# Swap by swap: a minibinder for a Lamiales S-protein homolog

The target is an S-protein homolog from Lamiales.

Target sequence: MHAMKTHNSKILGSILILIYLTNTHARVHVQIMNQLEFGRRMSVHCRSREDDLQYQILETGSAVEWNFKVNFFRTTLFYCDVQWENSNWYHFDAYDARRDYRRCKSLCRWMISKEGSLYGYDEDLGFWKMFPLRPSTTTT

Starting minibinder: MKTVRIVDADGFFSARELRESFESFLRLFLKAQREGNEERSEKLLREFLAQFELFLRSQRRRQQ

Predicted structure:
Amino acid sequence: MHAMKTHNSKILGSILILIYLTNTHARVHVQIMNQLEFGRRMSVHCRSREDDLQYQILETGSAVEWNFKVNFFRTTLFYCDVQWENSNWYHFDAYDARRDYRRCKSLCRWMISKEGSLYGYDEDLGFWKMFPLRPSTTTT
Amino acid sequence: MKTVRIVDADGFFSARELRESFESFLRLFLKAQREGNEERSEKLLREFLAQFELFLRSQRRRQQ
């Protein structure tokens, strides 16, 4: 009785802490801004394993925004493809829980600059950083 | 199912944020210069100038 009661209390305490941690994780918001010059529109298509956010068309100065809850195992990934007039389709990971949990805690801001370069705001640095923007993989 | 929204992003470009970004830029730039890393120095400068241009465009739009 005593040993089982003590073990149950420690196990229950650990379980409650884990449940609490997973249930109290704040939601993350992601934004992708179109800052292209010449008023060019940008098509954006973001997906995760569970969600397809559909194609969105962004005017310059507008952003697409969505939010989600990051699970305790930090497996959440959103990837996006973007395209504007006379460009190829380009690909980047808009949220990768392993990469981004320090870089952006509650608001992950991205922009496509006037020249078509990808910038992401880094909260640890307090600064916009350039990220790779690769042509979307075309499989044969 | 998650829903997306289209929002106006101009509200994120303030003089305060620009000043903070300049301070971070300067710190990182000077570090890259001390390390002799010209490629990183050039990238940092490009990154800051892109943010500075966005700030200027947002100010012009507000002035009408």

Every structure and outcome here is a computational prediction, assessed at the binding interface, and none has been measured.

## The second helix and the short strand

What does swapping the binder's glutamate for aspartate, E47D, mean for binding?

Prediction: reduced binding. E47, on the binder's second helix, rests against target Y119, F127, K129 and M130 and hydrogen-bonds to the M130 backbone. With aspartate, the binder cannot be placed reliably. The charge is the same, so lost reach is a plausible cause. The starting sequence remains the working design.

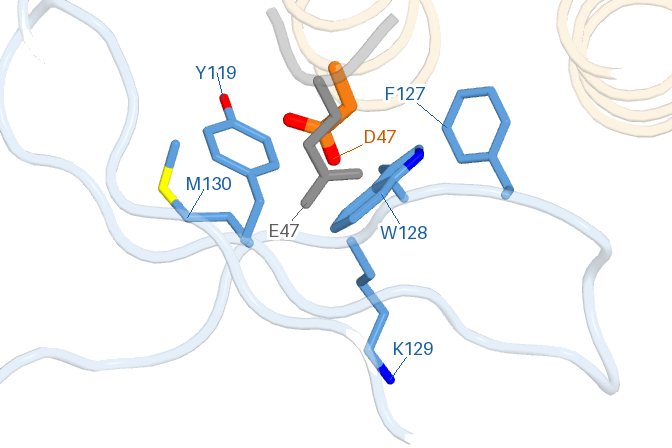
Binder swap E47D, with the old side chain in gray, the new one in orange, and target Y119, F127, W128, K129 and M130 in blue. Only one of the repeated predictions is pictured each time, with dashes for its possible hydrogen bonds; the description keeps to bonds found in a majority of the models.

How does binding respond to V7I?

Prediction: essentially unchanged binding. V7, on the binder's strand, touches target A63 and pairs with it backbone to backbone. Isoleucine keeps both contacts and also reaches target Q31, while binder V4 trades target V64 for W66. With no clear gain, valine stays.

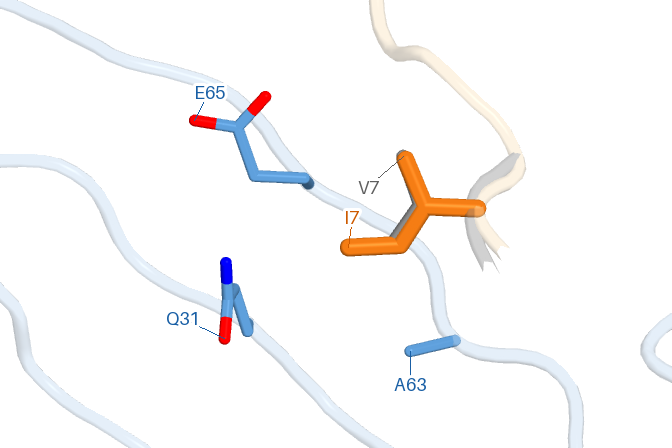
V7I beside target Q31, A63 and E65.

Is Q51Y better, worse or a tie?

Prediction: worse. Binder Q51 lies against target W128 from the second helix, and the tyrosine candidate has no dependable docking position. A rigid ring may fit poorly where a flexible amide sits. Glutamine stays.

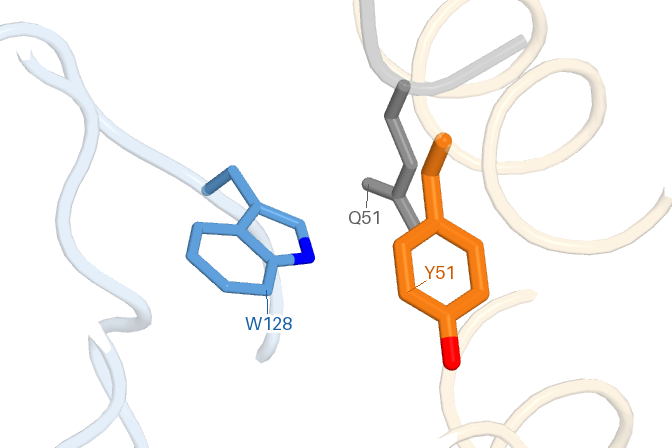
Q51Y next to target W128.

What is the consequence of E47N for binding?

Prediction: reduced binding. Asparagine is shorter than glutamate and uncharged, and no convincing complex emerges. Like aspartate, it may fall short of the target's M130 backbone. The working design keeps E47.

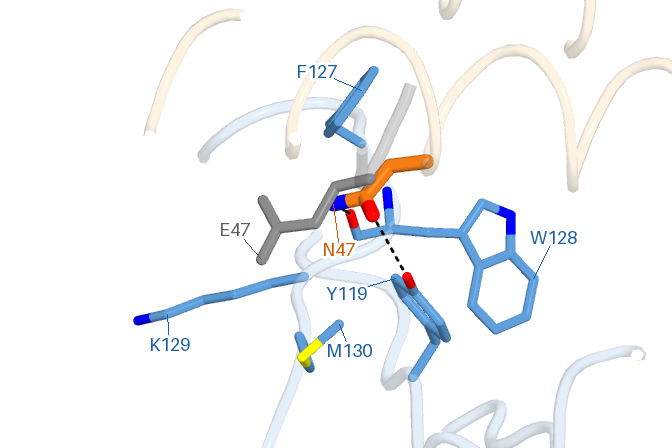
E47N with target Y119 and F127 through M130.

How does Q51L fare?

Prediction: impaired binding. Leucine might seem a natural partner for target W128, yet the binder's placement becomes uncertain. Taken with the tyrosine result, this suggests that the polar amide matters here, and the swap is dropped.

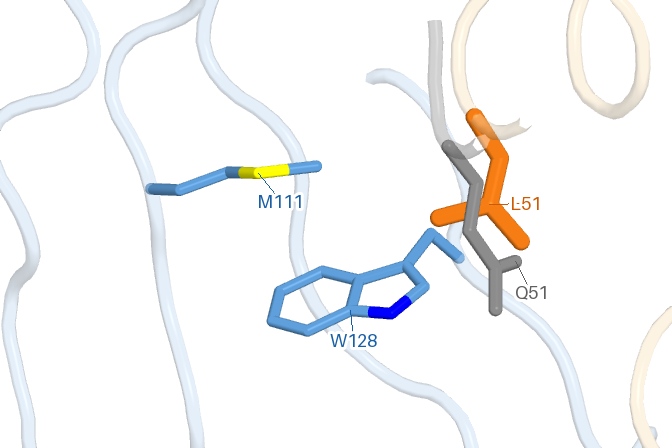
Q51L near target M111 and W128.

Does pairing E47L with R57E come out better, worse or tied?

Prediction: worse. These second-helix swaps remove side chains that hydrogen-bond to the target backbone, E47 at M130 and R57 at Q35. The candidate has no trustworthy binding geometry, and either swap could be responsible. Neither is kept.

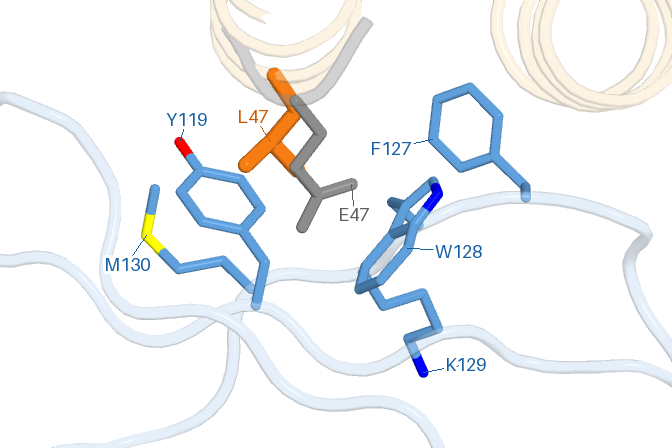
E47L laid onto the earlier design's pose, with target Y119 and F127 through M130.

What do R5K and V7I together do to binding?

Prediction: about unaltered binding. Lysine preserves the strand's backbone hydrogen bond to target E65 but loses arginine's salt bridge to it. Isoleucine again reaches target Q31, and binder R57 gains a hydrogen bond to target Q35. The salt bridge looks dispensable, unless these gains offset its loss. The working design is unchanged.

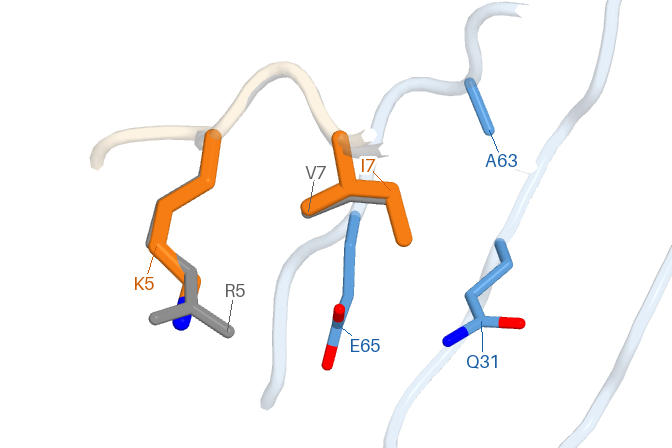
R5K and V7I alongside target Q31, A63 and E65.

What is the binding outcome of A50I?

Prediction: greatly improved binding. Both alanine and isoleucine touch target Y119 from the second helix, but isoleucine offers the ring more nonpolar surface.

Contacts also shift elsewhere. Binder F12 leaves target Q31 for Q35, M111 and W128, while binder F13 loses target M33 and binder E47 loses target Y119. The benefit may therefore come partly from a reseating of the binder. A50I enters the working design.

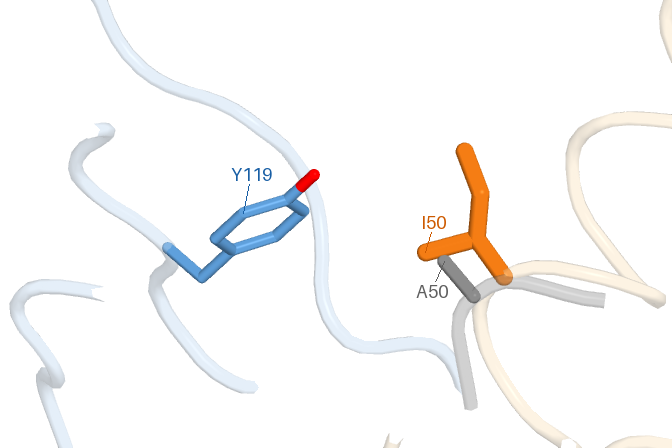
A50I and target Y119, with the old binder laid onto the new pose.

## The loops, the strand and the helix faces

Are K2I and A9V together better, worse or a tie?

Prediction: better. Near the binder's N-terminus, position 2 gives up a salt bridge to target D51. Isoleucine still touches D51 and also nestles against target L53, W66 and F78, a patch that suits a hydrophobic side chain.

In the loop after the strand, binder V9 keeps alanine's contact with target M33 and its backbone bond to G61, but not its contact with S62. Binder I50 slips off target Y119. The new packing at position 2 is a likely contributor, though neither swap is tested alone. Both carry forward.

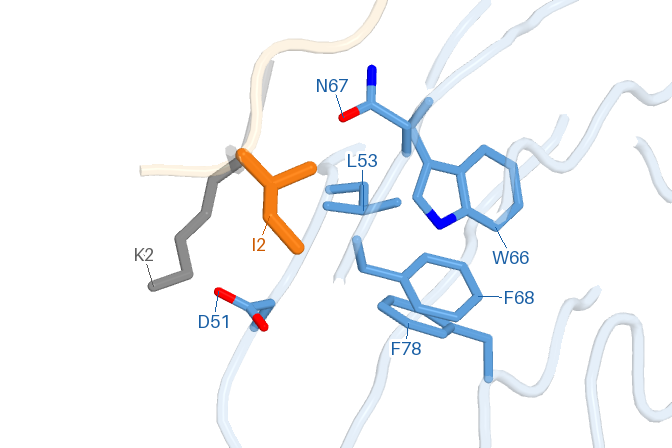
K2I among target D51, L53, W66, N67, F68 and F78.

What happens to binding with I2V, Q51K and R57Y?

Prediction: sharply reduced binding. In the working design, I2 covers the hydrophobic patch, Q51 touches target F127 and W128 and bonds to the W128 backbone, and R57 forms a salt bridge with target E115. This candidate shrinks the first, charges the second and neutralises the third. It cannot be docked with confidence, so the causes are hard to separate. All three swaps are discarded.

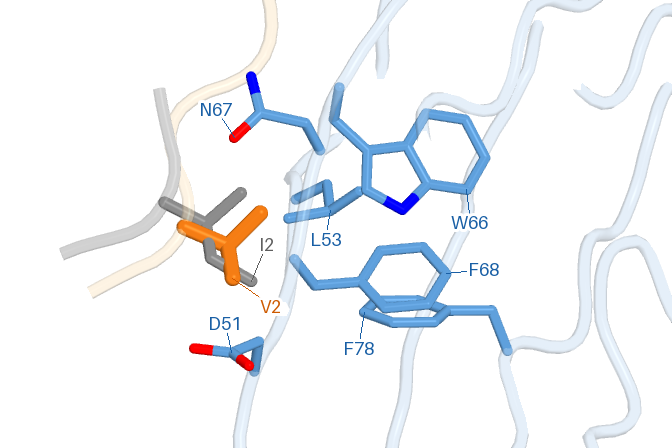
I2V with target D51, L53, W66, N67, F68 and F78.

How does the combination of V9I, S24L and R61K fare?

Prediction: impaired binding. Binder I9 keeps valine's contacts and adds target A63. On the first helix, L24 touches target L125 but loses serine's hydrogen bond to its backbone. On the second, R61 hydrogen-bonds to target Q35 and L36, whereas K61 only grazes the surface. The lost hydrogen bonds may outweigh the added packing, and the working design stands.

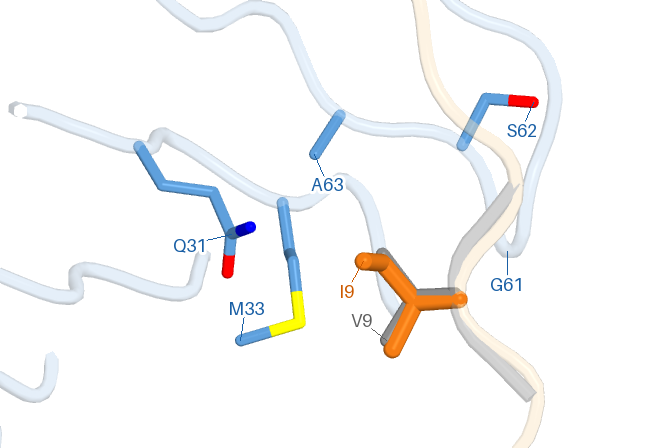
V9I beside target Q31, M33, G61, S62 and A63.

Does D8E rate as better, worse or a tie?

Prediction: a tie. D8, on the binder's strand, hydrogen-bonds to target S62, while the longer glutamate merely brushes G61 and S62. The loss seems to cost little in this setting, and aspartate stays.

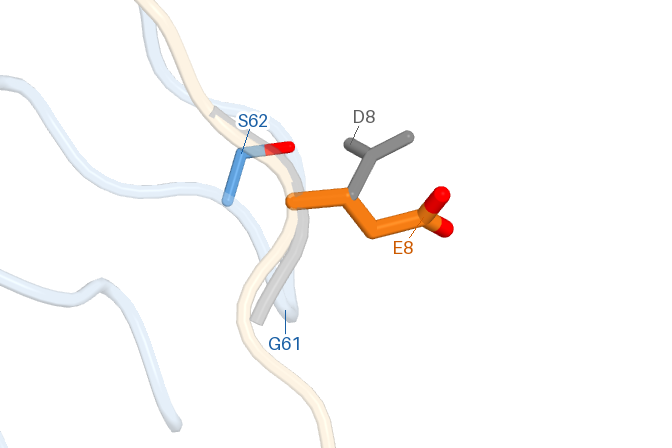
D8E near target G61 and S62.

What do F13M and S24K mean for binding?

Prediction: reduced binding. Binder loop residue F13 leans on target W128, which methionine hardly reaches. K24 loses serine's bond to the target's L125 backbone and only skims that loop. Binder F12 also loses a backbone hydrogen bond with target R109. Both candidates that replace S24 do worse, hinting that serine is useful, but each carries other swaps. This pair is dropped.

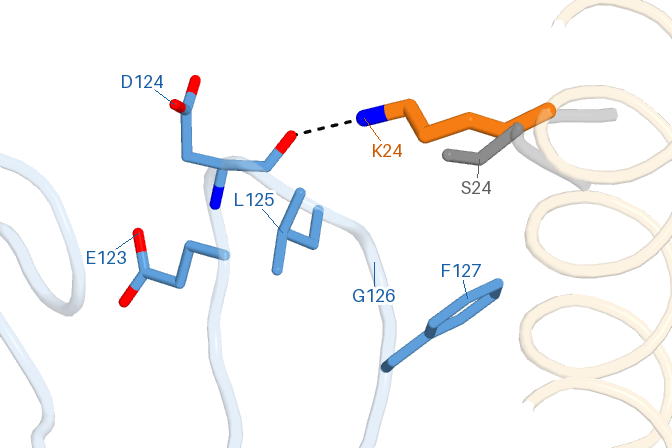
S24K beside the target stretch from E123 to F127.

How does binding respond to I6K, F25Y and R57K?

Prediction: severely impaired binding. Binder I6 sits against target L58 and V64, and lysine exchanges that hydrophobic contact for a hydrogen bond to the target's I57 backbone. On the first helix, Y25 fails to hold phenylalanine's contact with target F127, while on the second, K57 loses the salt bridge to target E115.

New contacts from binder E47 to target K129 and from binder I50 to target Y119 apparently cannot compensate. No single swap can be blamed, and none is kept.

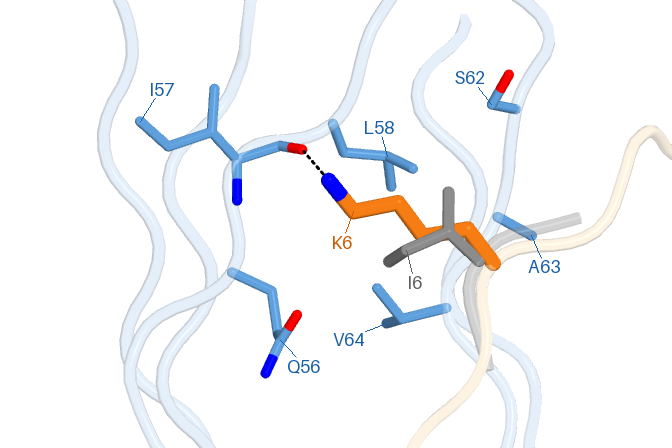
I6K with target Q56, I57, L58, S62, A63 and V64.

Is a candidate with F12Y, E20R and Q51N better, worse or tied?

Prediction: better. Binder Y12 keeps the ring's contacts with target M33, Q35, M111 and W128, along with the backbone hydrogen bond to R109. N51 retains glutamine's contacts with target F127 and W128, including the backbone bond, which fits a preference for an amide there. Position 20, on the first helix, has no lasting contact before or after.

Binder I50 regains target Y119, and binder R61 loses packing and a hydrogen bond at target Q35. These contacts do not clearly explain the gain. All three swaps join the working design.

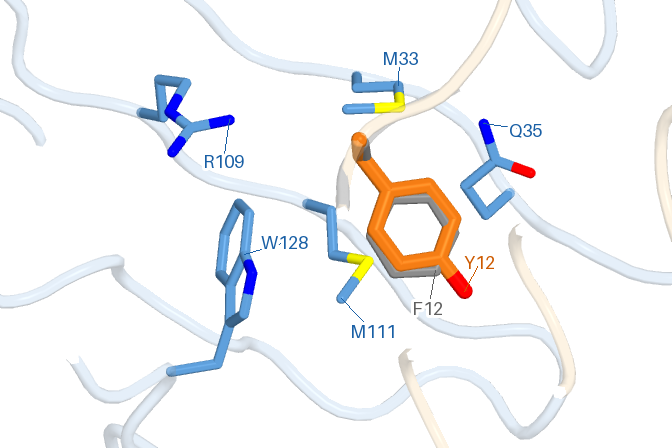
F12Y among target M33, Q35, R109, M111 and W128.

What is the consequence of D8E in this working design?

Prediction: greatly reduced binding. The hydrogen bond to target S62 disappears as before, but now binder Y12 also loses its contacts with target Q35, M111 and R109. Binder R20 gains a bond to the target's D124 backbone and binder E47 gains contacts with target K129 and M130, without rescuing the candidate.

A swap that tied earlier is costly here, perhaps because it now unsettles the neighbouring loop. D8 stays.

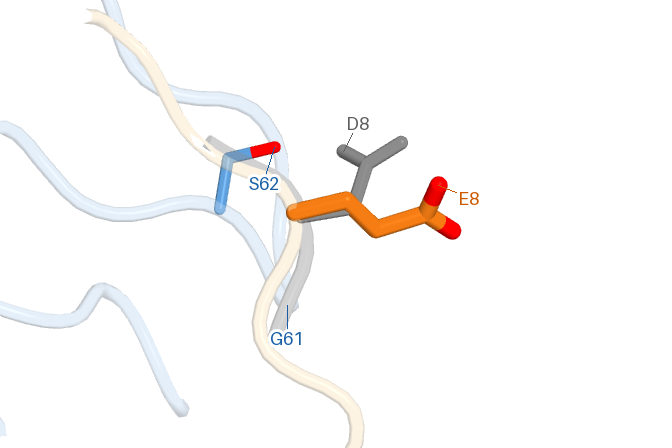
D8E in the updated working design, with target G61 and S62.

## The helices around target F127, and the N-terminal loop

What is the binding outcome of F25L with L54I?

Prediction: impaired binding. Binder L25 still touches target F127, and I54, like leucine, meets target M111, Y119 and W128. Binder L28 picks up F127, while binder Y12 loses W128. The swapped positions keep their partners, so the cause is unclear, though altered side-chain shape may loosen the fit. Neither swap is kept.

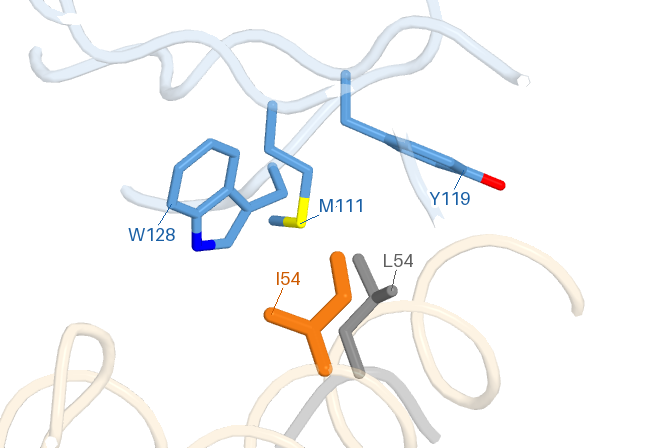
L54I with target M111, Y119 and W128.

Do T3E and L28M come out better, worse or tied?

Prediction: a tie. Binder loop position 3 makes only glancing contact with target E65 and W66 either way. On the first helix, L28 scarcely meets target L125, whereas methionine reaches F127. Binder R61 also gains a hydrogen bond to target Q35. These additions bring no clear advantage, and the swaps are left out.

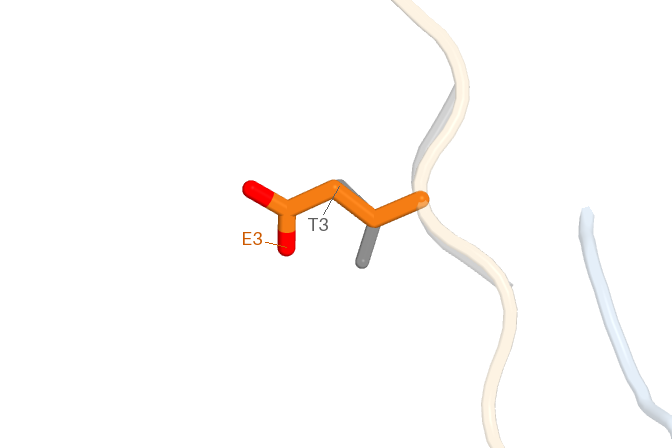
T3E, with no target residue close enough to be drawn.

## What this target wants from a binder

The best design overall carries K2I, A9V, F12Y, E20R, A50I and Q51N. It is predicted to bind far better than the starting design, and its interface is modelled with confidence.

Final sequence: MITVRIVDVDGYFSARELRRSFESFLRLFLKAQREGNEERSEKLLREFLINFELFLRSQRRRQQ

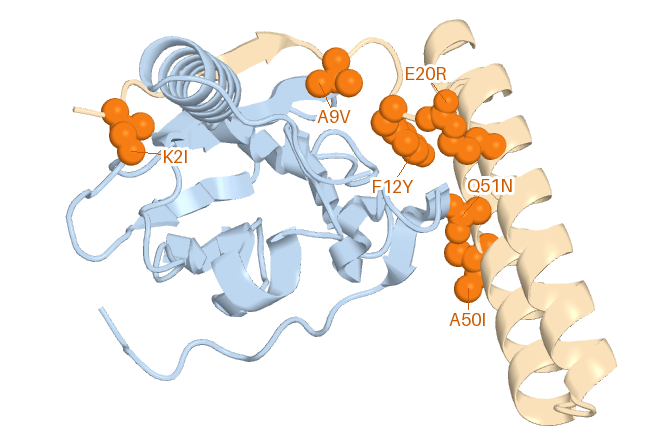
The whole final complex, with the target in pale blue, the binder in pale orange and the side chains that differ from the start as orange spheres.

Along the binder's strand and its adjoining loops, the predictions favor backbone pairing from positions 5, 7 and 9 to target E65, A63 and G61, supported by hydrophobic side chains. Binder I2 covers target L53, W66 and F78, I6 meets L58 and V64, and V9 meets M33. Position 8 is safest as a short aspartate bonded to target S62.

Around target Y119, F127 and W128, the predictions favor aromatic rings at binder positions 12, 13 and 25, leucine at 54, and isoleucine at 50, the one swap that gives a large gain by itself. The favored polar residues on the binder are a full-length glutamate at 47, an amide at 51, serine at 24 for the target's L125 backbone, and arginine at 57 near target E115. Among these side-chain preferences, only those at 8, 47, 50 and 51 have support from single swaps, so the others are less certain.

The predictions argue against shortening binder E47 or putting tyrosine or leucine at 51, and more tentatively against lysine at 6 or larger residues at 24. They also advise caution with conservative swaps: D8E is neutral in one design and very costly in a close relative.